# Shaping a minibinder against a DUF3293 protein

The target is a DUF3293 domain-containing protein from the bacterial family Burkholderiaceae. Its site spans several strands and the loops and helical residues nearby, mixing aromatic side chains with acidic ones.

The target sequence, possibly one domain of the protein: MKSLSPSDCSTWLKYEECIEAPYGKAGLGHTSYLQFAVPENDGAASVIVDGVRSYLEPPRTCLLQVTDWSRHGELENSLLEEMESTCSGKLNPWDGFGQLFEASEADDALGCCATVLRCGMSAYIYIPLRATFLLWEGDLVDLWASASVARNQFLQRLRSEGVRITSS

The starting design, an 88-residue helical minibinder: MTEAELRRSVARNAVEVYLPQYRFHLAEGERTGLQDPAIVDKDRRHVAELSAIDPDSPDDVERLFAHGDPDLVAGLRADLAVLRRRLA

In silico complex, binder last:
Amino acid sequence: MKSLSPSDCSTWLKYEECIEAPYGKAGLGHTSYLQFAVPENDGAASVIVDGVRSYLEPPRTCLLQVTDWSRHGELENSLLEEMESTCSGKLNPWDGFGQLFEASEADDALGCCATVLRCGMSAYIYIPLRATFLLWEGDLVDLWASASVARNQFLQRLRSEGVRITSS
Amino acid sequence: MTEAELRRSVARNAVEVYLPQYRFHLAEGERTGLQDPAIVDKDRRHVAELSAIDPDSPDDVERLFAHGDPDLVAGLRADLAVLRRRLA
């Protein structure tokens, strides 16, 4: 795994043909977009992390890019603590610093996702050719992805847990 | 960095990063009719306020922090706390 500066993130995203920050790319977004609420209890939040996991199977590299470090509580995640420490003294701390995960490092990436959700932070998870997630302030998830078996299975799990899909 | 400079940095991030996200969330909530009406109303207020801010205008930035929507300003003050922690 490797920490990336904002410019290195943009370079990687361009090379991997990801759409950086899809909101800002009006008219260039995916044809498939979903939004849903994060469930309020810990057990239901694991459904969202399992959804990200399903997009990392079969193994695939991904980039986690933190865009909002405002949080409730301690990170309790050594990768995020290290990443926040390396951002100390930066003039623009909302520049999207990232952690690049190799295909074999899915568990570490998922641990970061779980912490982002728990702490109410915001981060993108870019999975080339598969999906882009935005974990937003601990309250909402945006998902840009093509229709697929993984997407349908994830939607089934969300609905079975009573998660309201607020956009389709 | 001065307090004014910190507030300007926070306001710029809100206009350049948060506003597009609020606009997208608002448009989807209005299009689908499936979003919590309170969230749609909040998104509407945030979009209206941030759309009126020039982050290069000190008067606009001060107006935002002094008179902006309480929920929006609370989030911006949390962002200030992050910035202060990083520069400490």

All structures here are modeled, so every effect on binding is a prediction rather than a measurement. Each step makes one or more changes to the working design, the best binder so far.

## Helix 1 and helix 4

Step 1 makes Phe24Val in binder helix 1, where the phenylalanine rests against target Tyr23 and Tyr33. When this change is applied, contact with the target should weaken sharply. The variant has no reliable bound position, possibly because valine is too short to replace a ring lying against those tyrosines.

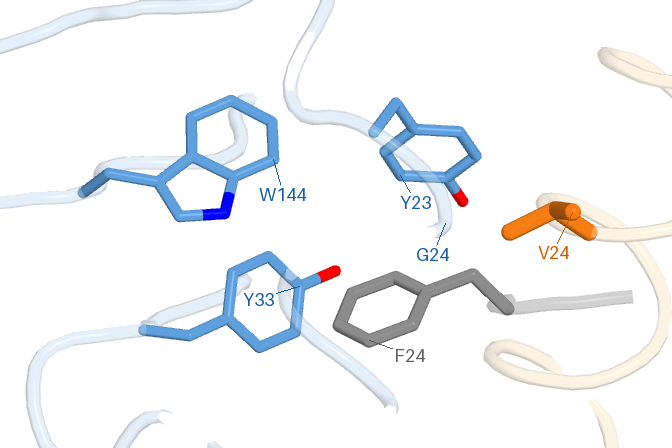
Phe24Val near target Tyr23, Tyr33 and Trp144, with the old side chain gray, the new one orange and target residues blue. Only one of the repeated predictions is pictured each time, with dashes for its possible hydrogen bonds; the description keeps to bonds found in a majority of the models.

Step 2 combines Phe24Tyr with Ala78Asn and Asp79Glu in helix 4. Binder Ala78 grazes target Ser70, while Asp79 hydrogen-bonds to that serine, leans on target Trp94 and sits near the like charge of target Asp68. Set against the working design, this variant is predicted to be a much weaker binder. Its placement is uncertain, and the new hydroxyl at position 24 cannot be judged apart from the other changes.

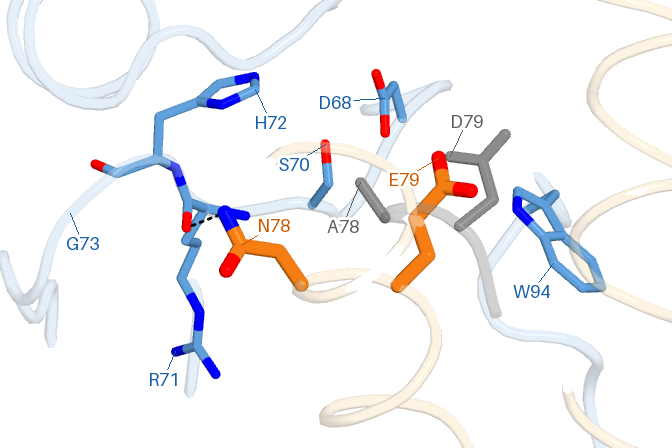
Asp79Glu and Ala78Asn near target Asp68, Ser70 and Trp94.

Step 3 brings Leu34Ala, Arg85Asp and Arg86Met. In a binder loop, Leu34 touches target Thr166. In helix 4, Arg85 forms a salt bridge with target Glu84 near target Arg71, and Arg86 lies against target Trp69, Cys87 and Pro93, hydrogen-bonding to the target backbone. In this variant, predicted recognition is far poorer. No dependable complex emerges, though an aspartate facing target Glu84 could plausibly turn attraction into repulsion.

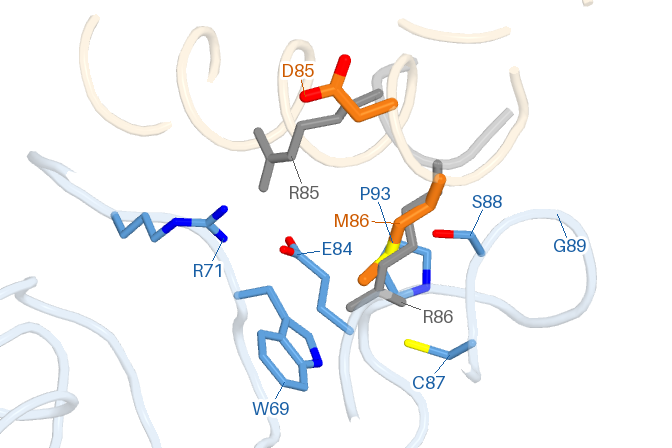
Arg86Met and Arg85Asp near target Trp69, Arg71, Glu84 and Pro93.

Step 4 pairs Glu28Gln with Leu83Val. Binder Glu28 meets target Tyr33, and binder Leu83 nestles against target Pro93 and Trp94. The predicted effect on binding is unfavorable. The new contacts are unresolved; valine may lack leucine's reach, but either change could be responsible.

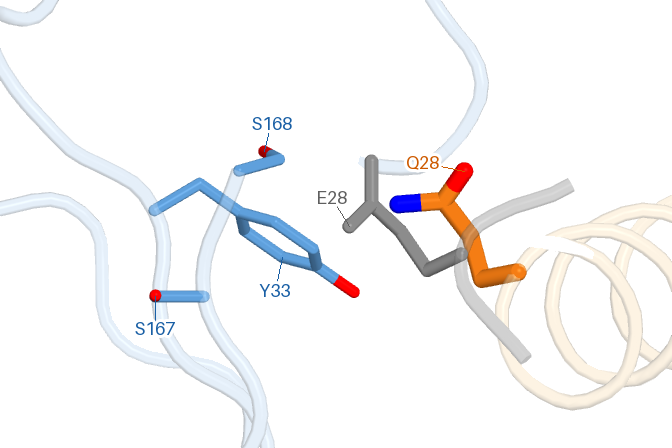
Glu28Gln beside target Tyr33, Ser167 and Ser168.

## The loop after helix 1

Step 5 makes Val10Ile, Gln35Leu and Arg86Tyr. Binder Val10 touches target Trp94, and Arg86 lies by target Trp69 and Pro93. The binder's Gln35 hydrogen-bonds to the target's own Gln35 and contacts target Thr166. With these changes, binding should weaken. The model offers no trustworthy arrangement to explain why, although leucine cannot make glutamine's side-chain hydrogen bonds.

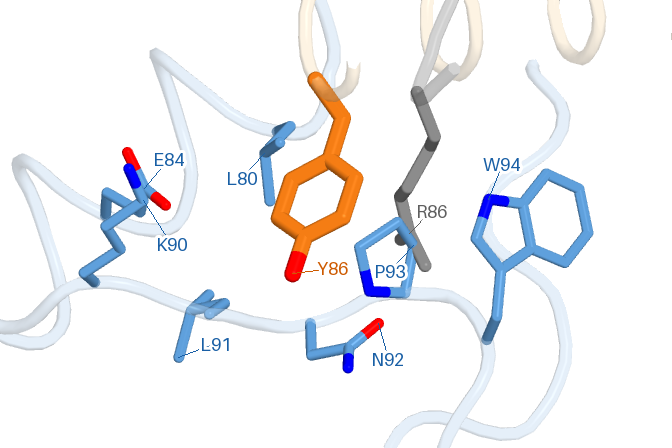
Arg86Tyr near target Leu80, Glu84, Pro93 and Trp94.

Step 6 joins Arg31Ala, at a residue skimming target Ser167 and Ser168, with Gln35Asn, which shortens the partner of target Gln35. Compared with the working design, this is expected to be a far weaker binder. It finds no convincing position on the target. The shorter amide may miss its partner, but the lost arginine could also matter.

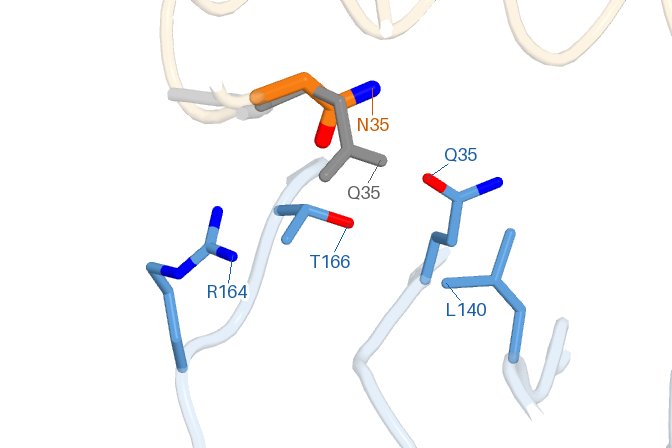
Gln35Asn, laid onto the earlier design's pose, near target Gln35, Leu140 and Thr166.

## Around the target's tryptophans

Step 7 makes Leu83Met alone, replacing the leucine against target Pro93 and Trp94. In this variant, modeled recognition is poorer, and the bound geometry is uncertain. Both residues are hydrophobic, which suggests that leucine's branched shape matters as well as its greasiness.

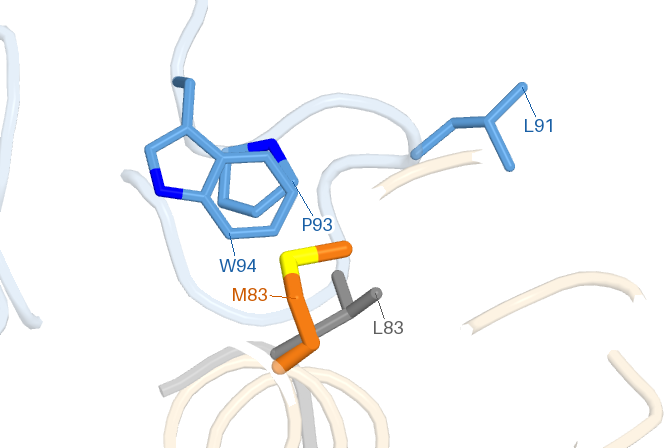
Leu83Met, overlaid on the earlier design's pose, beside target Leu91, Pro93 and Trp94.

Step 8 combines Asp79Glu and Leu83Ala, replacing two binder residues that touch target Trp94. The pair is computed to be unfavorable for binding, with no reliable contacts to inspect. Alanine probably gives up hydrophobic packing, while glutamate would keep a negative charge near target Asp68.

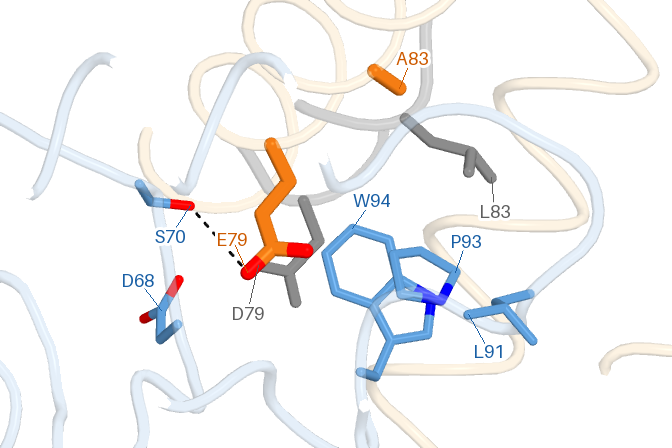
Asp79Glu and Leu83Ala near target Asp68, Ser70, Pro93 and Trp94.

Step 9 makes Pro20Glu, Gln21Met and Arg85Lys. Binder Pro20 brushes target Tyr23, Gln21 sits against target Tyr23 and Trp136, and Arg85 pairs with target Glu84. Once these changes are applied, binding should weaken greatly. The modeled complex is too uncertain to reveal a cause, and the starting sequence remains the working design.

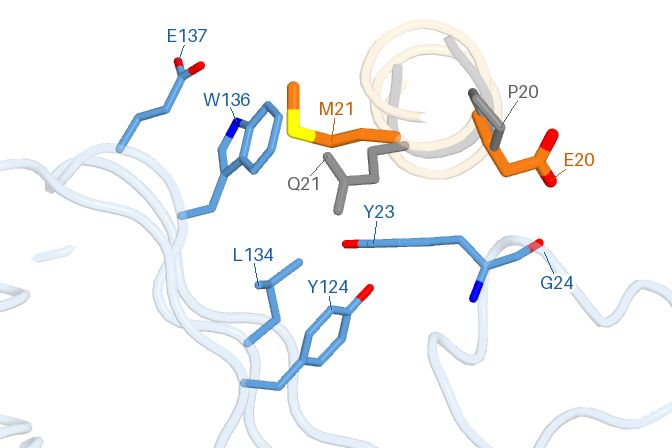
Gln21Met and Pro20Glu, placed on the earlier design's pose, near target Tyr23, Tyr124 and Trp136.

Step 10 makes Tyr18Lys, Arg31Lys and Asp79Asn. Binder Tyr18 rests on target Trp136, Arg31 skims the target's C-terminus, and Asp79 contacts target Ser70 and Trp94 close to target Asp68. Against the working design, this variant is predicted to be a far stronger binder, and all three changes carry forward.

Binder Lys18 forms salt bridges with target Asp68 and Glu137. Asn79 stays against target Trp94, losing both the Ser70 hydrogen bond and the like-charge pairing, while Lys31 makes no lasting contact. A better charge match to this acidic patch is the likely reason, though no single change can take the credit.

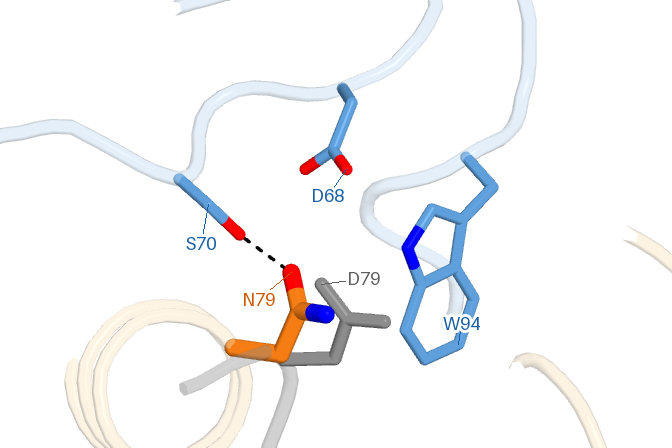
Asp79Asn beside target Asp68, Ser70 and Trp94.

## The rim of the interface

Step 11 makes Leu34Asp in the binder loop, where leucine now only grazes target Arg164 and Ile165. In this variant, predicted recognition is better, and the change is kept. Asp34 lightly touches those residues and target Thr166, and the backbone of binder His25 gains a hydrogen bond to target Gln35. An acid may suit a loosely packed spot near an arginine, but such faint contacts do not settle the matter.

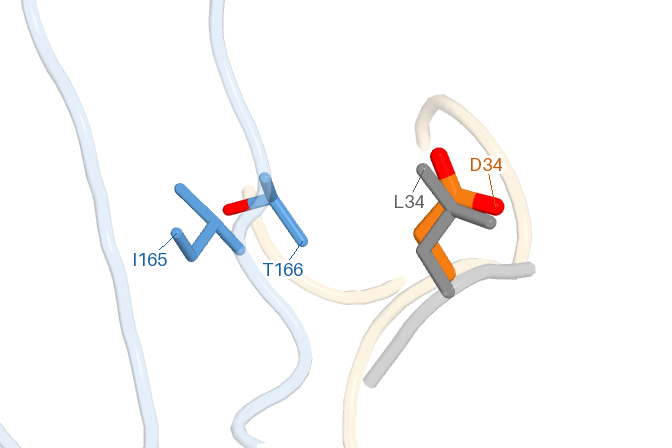
Leu34Asp beside target Ile165 and Thr166.

Step 12 makes Ser9Asn in helix 1, where serine brushes target Asn92 and Trp94. The expected effect on binding is unfavorable, so serine stays. Asn9 presses on target Trp94 and binder Thr32 meets target Thr166, but binder His25 loses its backbone bond to target Gln35. The larger side chain may nudge the whole binder, so added contact need not mean a better fit.

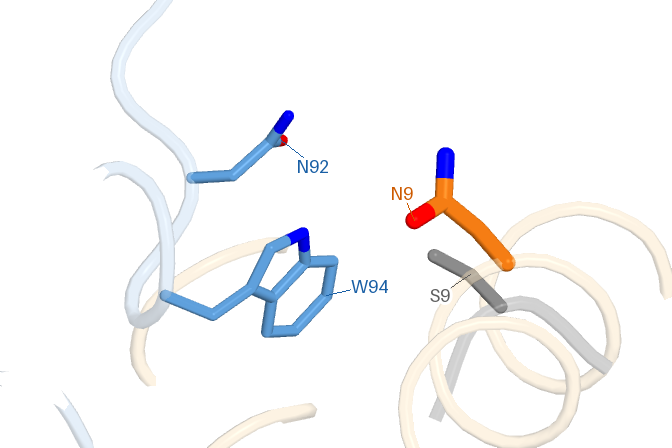
Ser9Asn beside target Asn92 and Trp94.

Step 13 pairs Glu28Asn, at the residue lying against target Tyr33, with Asp43Ser, at a helix 2 position without steady target contact. With both applied, binding should strengthen, and they join the working design.

Asn28 only skims target Tyr33 and Gln35, and Ser43 grazes target Trp136. Elsewhere, binder Asn13 gains a hydrogen bond to the backbone of target Thr67, Val17 meets that threonine, and Pro20 settles on target Tyr23, although the His25 backbone bond is lost. Shedding negative charge may help helix 1 seat against an acidic surface, but the two changes are not tested separately.

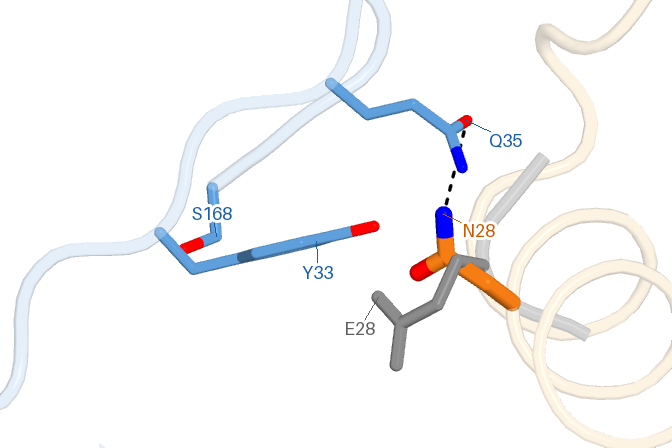
Glu28Asn near target Tyr33, Gln35 and Ser168.

## Along the target's acidic residues

Step 14 makes Ser9Asp, Gln35Lys and Lys42Gln. Binder Ser9 grazes target Trp94 and Asp95, and binder Gln35 bonds to target Gln35 and touches target Leu140. In helix 2, Lys42 lies on target Trp136 and forms salt bridges with target Glu137 and Asp139. Beside the working design, this variant is modeled as a much weaker binder. Lys35 keeps a hydrogen bond to target Gln35, but neither Asp9 nor Gln42 holds a contact. The lost salt bridges are a plausible cause.

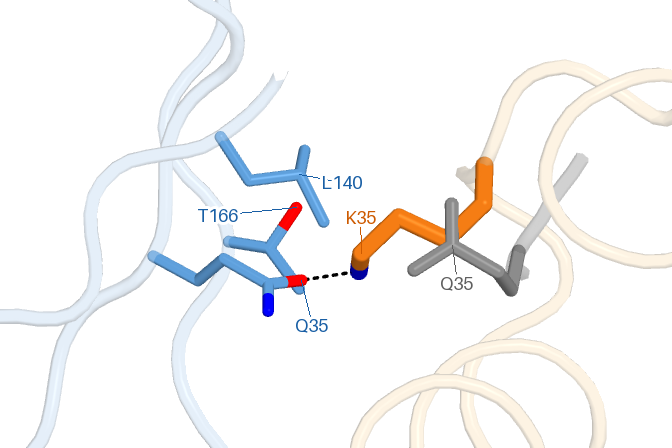
Binder Gln35Lys near target Gln35, Leu140 and Thr166.

Step 15 combines Asn13Tyr and Lys42Ile. Binder Asn13 bonds to the backbone of target Thr67 and touches target Trp94, while Lys42 pairs with target Glu137 and Asp139. Here, predicted recognition is far poorer. Tyr13 lies against target Thr67, Pro93 and Trp94 without the hydrogen bond, and Ile42 merely brushes target Arg71. Binder Lys31 reaches target Ser168, while binder Gln35 leaves target Leu140. The new packing apparently cannot repay the lost polar interactions.

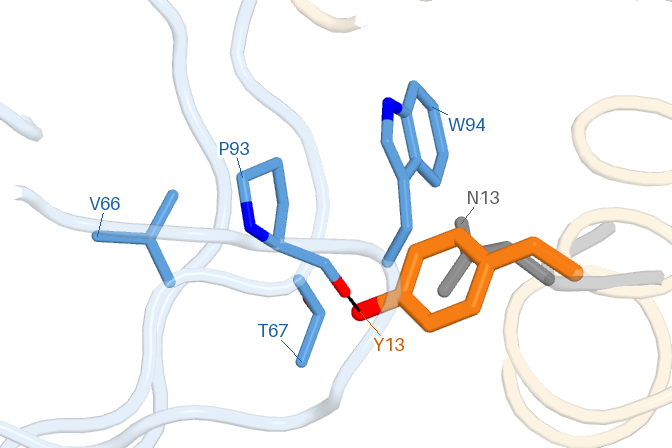
Asn13Tyr near target Thr67, Pro93 and Trp94.

Step 16 makes Pro20Thr, Asn79Met and Arg85Ala. Binder Pro20 rests on target Tyr23. Asn79, still against target Trp94, now hydrogen-bonds to target Asp68 and the Trp69 backbone, and Arg85 now bonds to target Asn77 and touches target Leu80. The computed effect on binding is strongly unfavorable. Thr20 keeps its tyrosine contact, but Met79 simply leans on target Trp69 and Ala85 hardly reaches target Leu80. Losing these helix 4 hydrogen bonds probably contributes.

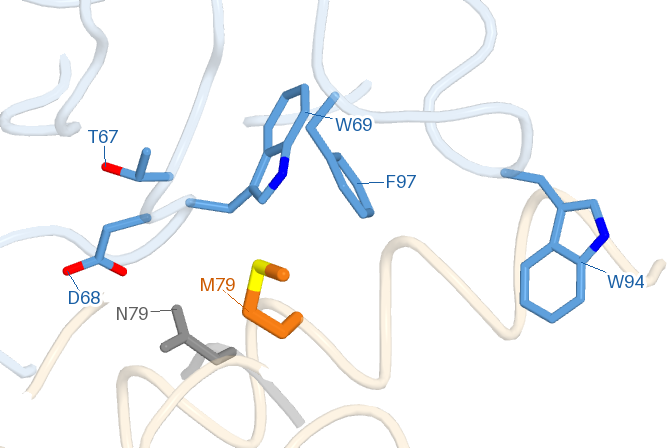
Asn79Met near target Asp68, Trp69 and Trp94.

Step 17 makes His25Tyr, Val61Ala and Arg86Tyr. Binder His25 sits against target Trp136 and Leu140 and bonds to target Asp142. Val61 in helix 3 has no stable target contact, and Arg86 now forms a salt bridge with target Glu84. When these changes are applied, binding should weaken sharply.

Tyr25 keeps histidine's partners, and Tyr86 touches target Glu84 and Pro93 without a salt bridge. Binder Asn13 and Gln21 lose their hydrogen bonds to target Thr67, and Pro20 leaves target Tyr23. The bigger ring at position 25 may displace helix 1, though the lost arginine could matter as much.

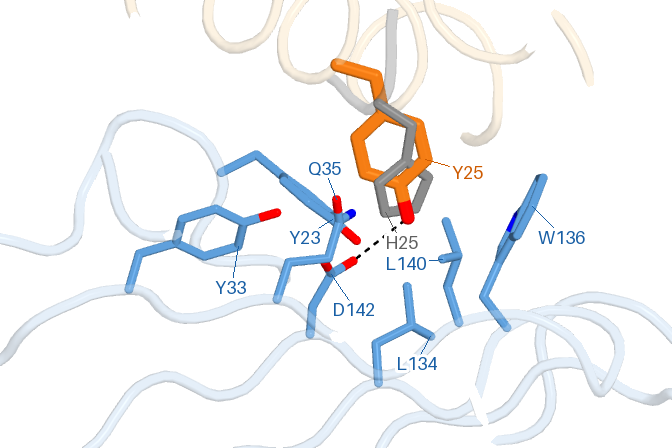
His25Tyr near target Trp136, Leu140 and Asp142.

## The whole interface

The best design overall comes from step 13 and carries Tyr18Lys, Glu28Asn, Arg31Lys, Leu34Asp, Asp43Ser and Asp79Asn. It is predicted to bind far better than the start, with a confidently modeled interface.

Its sequence: MTEAELRRSVARNAVEVKLPQYRFHLANGEKTGDQDPAIVDKSRRHVAELSAIDPDSPDDVERLFAHGDPDLVAGLRANLAVLRRRLA

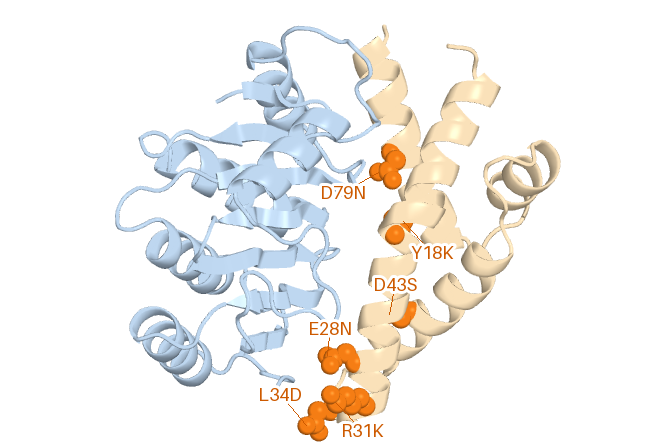
The final complex, with the target pale blue, the binder pale orange and side chains that differ from the start as orange spheres.

The predictions favor a binder that complements the target's acids while covering its aromatic rings. Lysines at binder positions 18 and 42 together engage target Asp68, Glu137 and Asp139, and a neutral asparagine at 79 bonds to target Asp68. Arginines at 85 and 86 reach target Asn77 and Glu84. Most of these preferences are inferred from grouped changes.

For packing, single changes support phenylalanine at binder position 24, against target Tyr23, Tyr33 and Trp144, and leucine at 83, against target Trp94. Binder Asn13, Gln21, Tyr22, His25 and Gln35 combine close packing with hydrogen bonds. At the rim, the models prefer a small serine at 9, aspartate at 34, and neutral polar residues at 28 and 43 taken together.

The predictions argue against placing an acid beside target Asp68, removing the basic residues that pair with target acids, shrinking Phe24, reshaping Leu83, or trading well-placed hydrogen bonds for bulk.